User: My target is a quinol monooxygenase from Bacteroidota, paired with an 86-residue minibinder.

Target: MNTESVYVFAKWQVKEGQLDAVLELLQEVAAKSREEEGNLFYNLHQSKQDANTLMLYEGYISEAAVEVHRNAVYFQELVIGKIVPLLQNREVVVTAQI

Starting binder: VPVNVEELDRQYFAIVAELADALGPDSAEFKELHEGLIGQHSMVRSQLLSPEVSEEQKRLEFDDFVRYVAFLRKHKVEEARRRAAR

A model of the two together, with the target as the first chain:
């Protein structure tokens, strides 16, 4: 069992014209993520150089908590099902603090 | 499950066929889910074929896609078939 906190950095490149749709969905995603018992924080950032670039910084109490997050119904419906198709690409890096 | 384009395509075509059968190929729900799947399939496929994307990132994107296919099978295909069987 992994008991060390896990931190996720994500970069989302939103398709031209889709930013408002993504931001609307992301409000619900952030709220639901923060309600998860294993979530430490869920911080949303927008690039000052490119409004369509979003940076997400998330904390979880363990790797198991990240799996709970990724398997959640809301995550599958909102993030994977609705947001990802509106992205040009994304990068996701799961890290441990050093 | 192997991380490659052939397996990605197999997963994609299988779930599309299952959704069409269970929901009806002309239903609004199927059309909406299919439109989303087209975008996801295209994005992940391009990443798997890109020499500039790390193997770790390819695995993460592929695993997310497969997990979503499993979610759709459980929550859309199986549920619709239960409703139809009543």
């Amino acid at each position: 069992m992994n008991t060390e906190s896990v931190y996720v950095f994500a970069k989302w490149q939103v398709k031209e014209g889709q930013l408002d749709a993504v931001l609307e969905l992301l409000q619900e995603v952030a709220a639901k993520s923060r309600e998860e018992e294993g979530n430490l924080f869920y911080n949303l950032h927008q690039s000052k150089q490119d409004a369509n670039t979003l940076m997400l910084y998330e904390g979880y109490i363990s790797e198991a908590a990240v799996e709970v997050h990724r398997n959640a119904v809301y995550f599958q419906e909102l993030v994977i099902g609705k947001i990802v198709p509106l992205l040009q690409n994304r990068e996701v890096v799961v890290t441990a603090q050093i | 499950v192997p991380v490659n384009v052939e397996e990605l395509d197999r997963q994609y075509f299988a779930i599309v066929a299952e959704l069409a059968d269970a929901l009806g190929p002309d239903s609004a729900e199927f059309k909406e889910l299919h439109e989303g799947l087209i975008g996801q399939h295209s994005m992940v496929r391009s990443q798997l074929l890109s020499p500039e994307v790390s193997e770790e990132q390819k695995r993460l994107e592929f695993d997310d896609f497969v997990r979503y296919v499993a979610f759709l099978r459980k929550h859309k295909v199986e549920e619709a078939r239960r409703r139809a069987a009543r």

What is the site like?

Advisor: It spans a helical stretch of the target, including I80 and V84, and a strand from Q88 to V93. The binder faces it with helices 2 and 3. All structures and binding effects here come from computer models, not measurements. Each candidate alters the incumbent, the best binder so far, and is compared with it.

User: What does E61S+R67T do?

Advisor: Predicted affinity is about unchanged. These helix 3 substitutions remove salt bridges to target R90 and E67. New contacts from binder M43 and Q47 to the target strand may compensate.

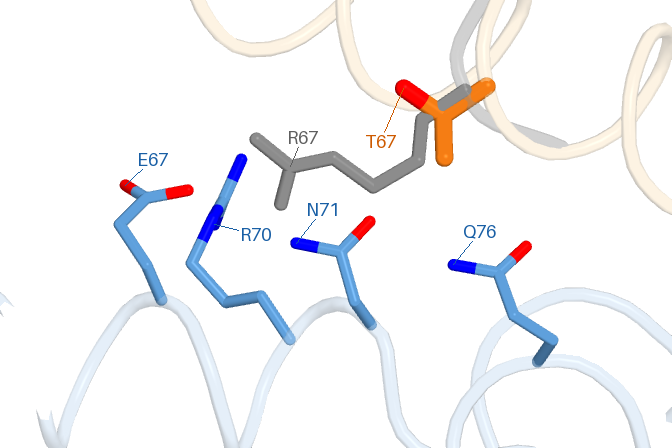
R67T near target E67, R70, N71 and Q76, with the old side chain gray, the new one orange and target residues blue. In every panel, a dashed line is a polar contact in that particular model; the text goes by what most predictions agree on, which may be fewer bonds.

User: And Q57S+L60K?

Advisor: The modelled interaction holds about level. On helix 3, serine loses glutamine's hydrogen bond to the target V92 backbone, while lysine rests against V92 as leucine did. Binder Q47 gains a bond to the target R90 backbone, possibly offsetting the loss.

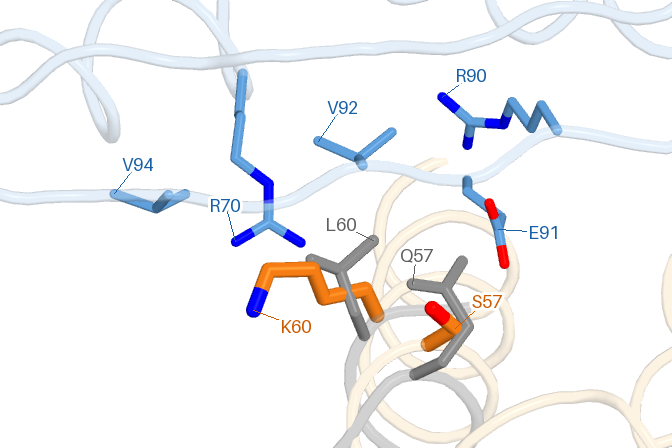
Q57S+L60K beside target R90, E91 and V92.

User: What about E61S+Y68T?

Advisor: Predicted affinity falls. Position 61 loses its salt bridge to target R90. Tyrosine lay against target Q76, I80 and G81; threonine bonds to Q76 and touches I80 but misses G81. Binder Q40 and L60 also lose contacts, so the cost may be distributed.

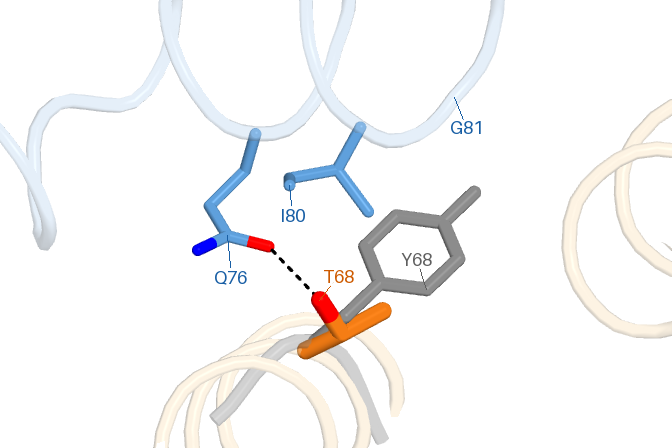
Y68T with target Q76, I80 and G81.

User: How does E61K+K76S fare?

Advisor: It is a poorer predicted binder. K61 trades the salt bridge with target R90 for a backbone hydrogen bond, and S76, also on helix 3, gives up a glancing contact with target E77. Lost packing at binder M43 and Y68 may contribute.

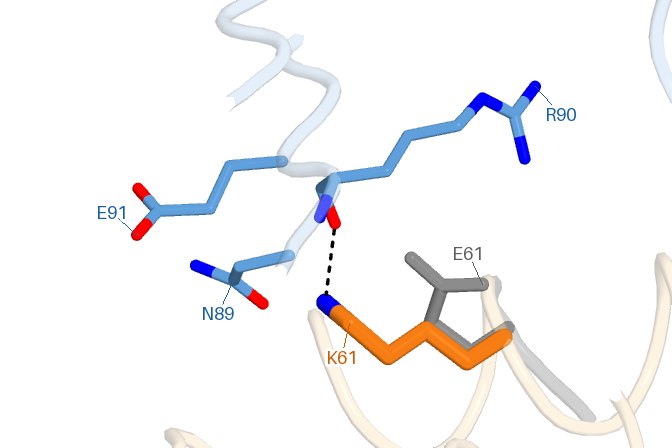
E61K beside target N89, R90 and E91.

User: And Q47E+E61D?

Advisor: This candidate is less likely to bind, by the model. D61 keeps the salt bridge to target R90, and position 47 on helix 2 loses only a faint touch there. The contacts don't explain the decline.

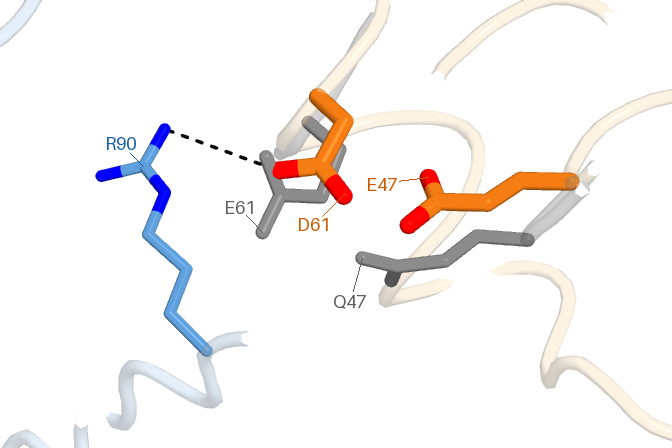
Q47E+E61D around target R90.

User: What happens with M43F+S46R?

Advisor: Predicted affinity rises, making this the incumbent. On helix 2, methionine reached only target V84, whereas the broad phenylalanine ring also covers L87 through R90. Arginine bonds to the target Q88 backbone, where serine had no lasting contact. Either substitution could drive the gain.

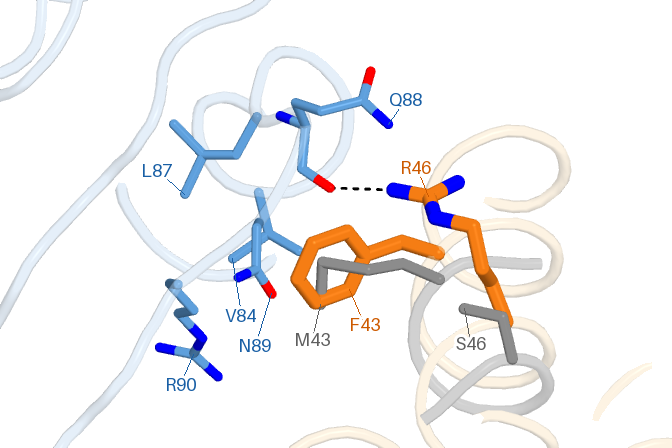
M43F+S46R against target V84 and L87 through R90.

User: What about F43P+Y68T?

Advisor: It is predicted to bind far worse, with no reliable placement on the target. Two aromatic contact residues disappear, and proline probably distorts helix 2.

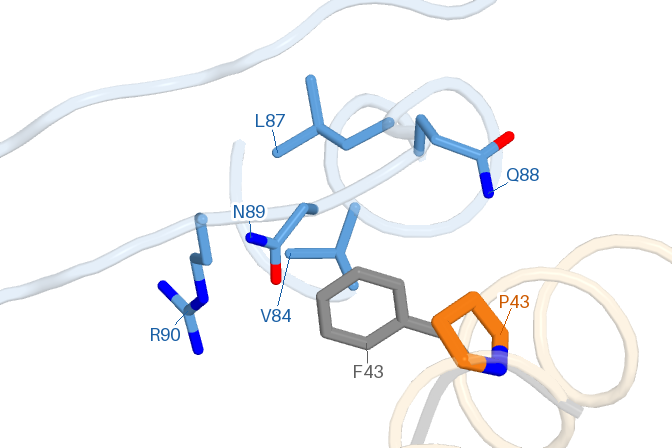
F43P overlaid on the earlier design's pose, near target V84 and L87 through R90.

User: And G36I+F43M?

Advisor: The modelled interaction gets much weaker. Isoleucine on helix 2 meets target G81, which glycine only grazed, but methionine keeps just target V84 from the ring's patch. Binder Q40 loses packing and R46 its hydrogen bond, suggesting that helix 2 sits less snugly.

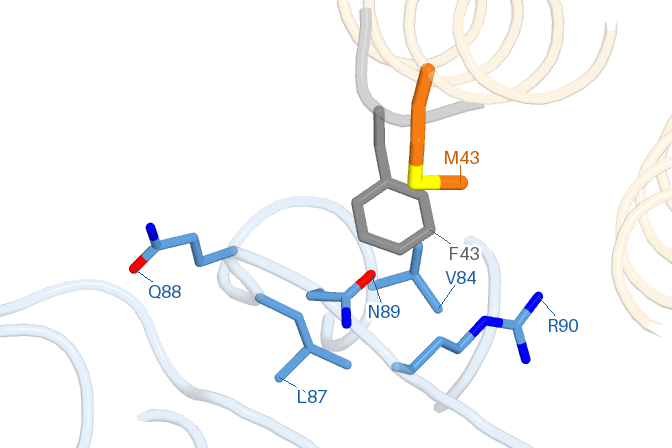
F43M facing target V84 and L87 through R90.

User: How about V3M+E61H?

Advisor: It is a better predicted binder and becomes the incumbent. Histidine still lies against target R90, exchanging the salt bridge for a backbone hydrogen bond, and binder R67's charge no longer crowds target R70. Loop position 3 has no stable target contact either way, so H61 is the likelier cause, though it isn't isolated.

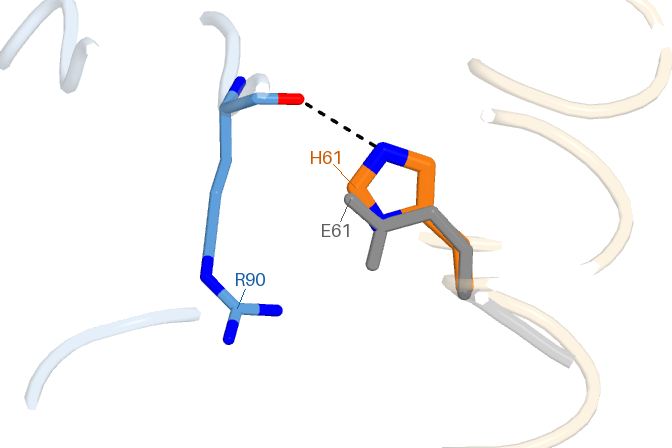
E61H next to target R90.

User: What does R46Y+D64Y do?

Advisor: Predicted affinity falls sharply. Y46 loses arginine's hold on target Q88. On helix 3, Y64 touches target R70, F75, I80 and R90 and bonds to R70, but sacrifices aspartate's salt bridge to R90. Extra packing may be a poor replacement for that charge pair.

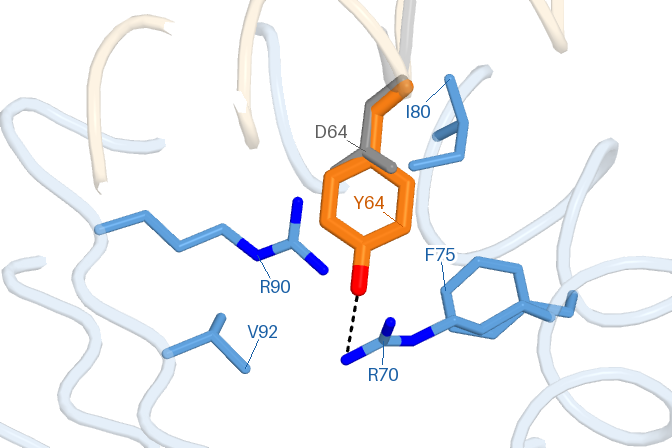
D64Y among target R70, F75, I80 and R90.

User: And Q57R+H75F?

Advisor: By the model, it is far less likely to bind, and no dependable arrangement emerges. On helix 3, Q57 had touched target E91 and bonded to V92's backbone, while H75 skimmed target V73. The larger replacements may fit badly, but no contacts confirm that.

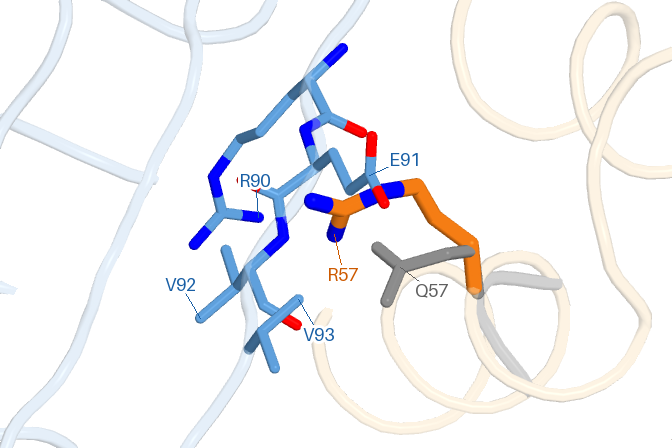
Q57R superimposed on the earlier design's pose, beside target R90 through V93.

User: What about L49E+Q57D?

Advisor: The modelled interaction weakens. Aspartate loses the bond to target V92 and puts negative charge near target E91, probably causing repulsion. Position 49 on helix 2 has no persistent target contact in either form.

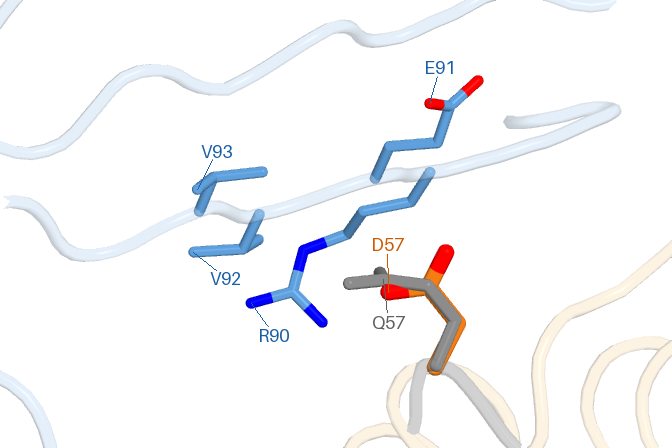
Q57D alongside target R90 through V93.

User: How does R46P+Y68L fare?

Advisor: It is a much poorer predicted binder. Proline abandons target Q88 and may kink helix 2. Leucine retains target I80 and bonds to Q76 through its own backbone, but lacks tyrosine's packing against Q76 and G81.

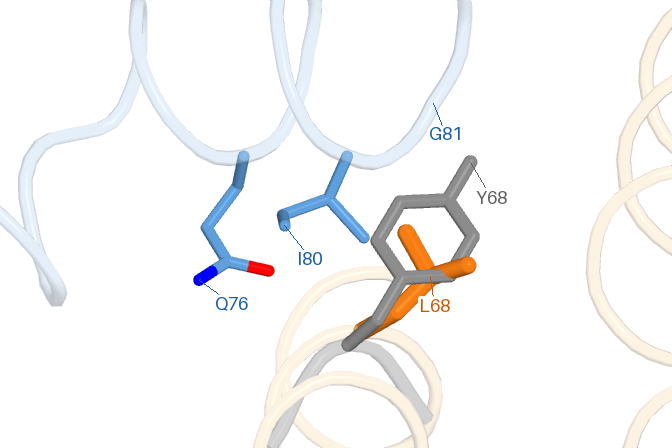
Y68L near target Q76, I80 and G81.

User: And R67Q+F71D?

Advisor: Predicted affinity drops. Glutamine forfeits arginine's salt bridge to target E67 and hydrogen bond to N71. Further along helix 3, phenylalanine covered target V73, Q76 and E77; aspartate reaches only Q76 and probably suits this partly acidic surface poorly.

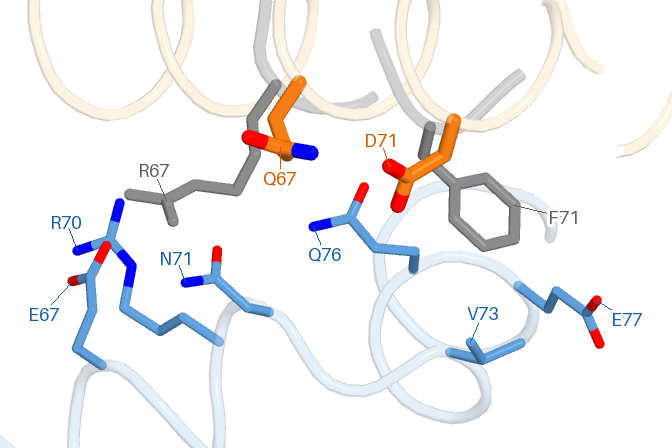
R67Q+F71D opposite target E67, N71, V73, Q76 and E77.

User: What happens with F43L+L60Y?

Advisor: It is predicted to bind about equally well, so the incumbent stays. Leucine only brushes the patch that phenylalanine covered. Y60 keeps target V92 and adds packing and a hydrogen bond to R70, perhaps compensating alongside new bonds from binder Q47 and D64.

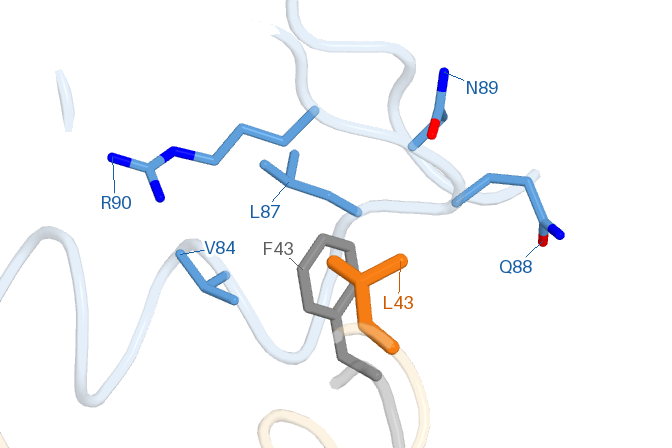
F43L by target V84 and L87 through R90.

User: How about R46D+H61N?

Advisor: Predicted affinity hardly moves, and neither substitution is kept. Aspartate loses target Q88 but removes a positive charge near target K15. Asparagine preserves the bond to target R90's backbone and adds another to that residue. These effects may balance.

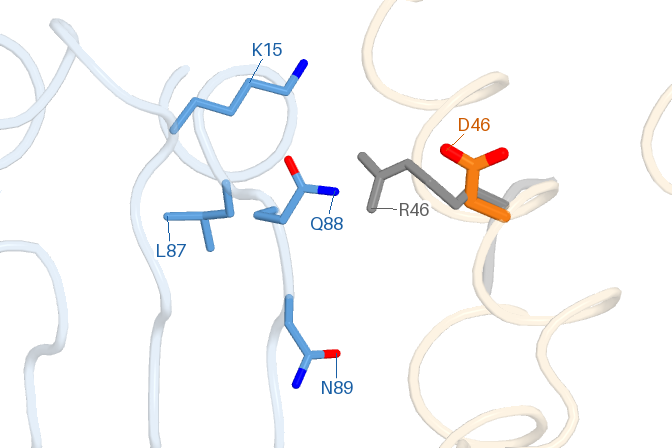
R46D near target K15 and Q88.

User: And Q40L+Y68H?

Advisor: The modelled interaction gets stronger, and this becomes the incumbent. On helix 2, glutamine bonded to target I80's backbone and touched I80 and P85; leucine nestles against I80 and V84, plausibly a good hydrophobic match. Histidine keeps target I80 and replaces tyrosine's packing against Q76 and G81 with a hydrogen bond to Q76. Their separate contributions are unknown.

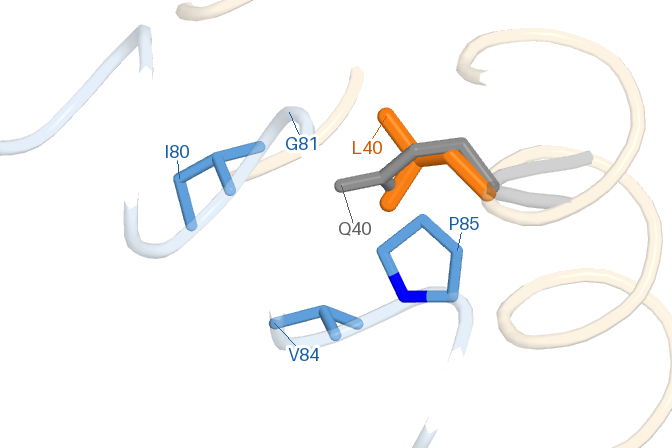
Q40L against target I80, G81, V84 and P85.

User: Which design is best overall?

Advisor: The one carrying V3M+Q40L+M43F+S46R+E61H+Y68H, which is predicted to bind far better than the start, with a confidently modelled interface.

Its sequence: VPMNVEELDRQYFAIVAELADALGPDSAEFKELHEGLIGLHSFVRRQLLSPEVSEEQKRLHFDDFVRHVAFLRKHKVEEARRRAAR

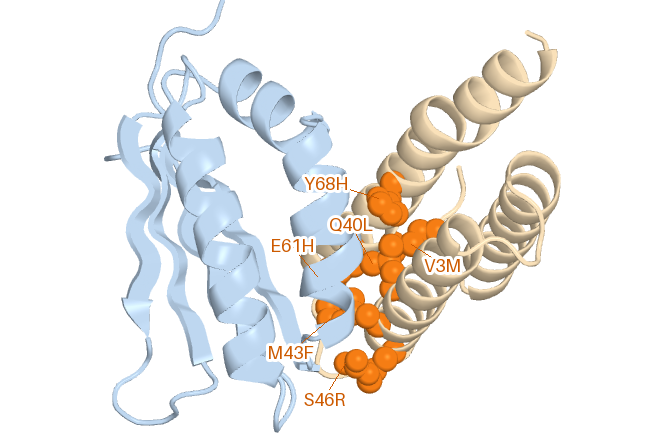
The whole final complex, with the target pale blue, the binder pale orange and side chains that differ from the start as orange spheres.

User: What does this target want from a binder?

Advisor: On helix 2, the predictions favor hydrophobic side chains: L40 against target I80 and V84, and aromatic F43 spanning V84 to the strand. Binder R46 reaches target Q88 but appears replaceable.

On helix 3, they favor neutral hydrogen bonders at 57 and 61 along the target strand's backbone, with L60 covering target V92. Binder D64, R67 and K76 supply opposite charges to target R90, E67 and E77, while the rings of binder H68 and F71 meet the helical surface around target Q76.

They disfavor proline in helix 2, charged residues at 57, a bulky ring at 64 and an acid at 71. Because the substitutions come in pairs, each of these preferences remains an inference.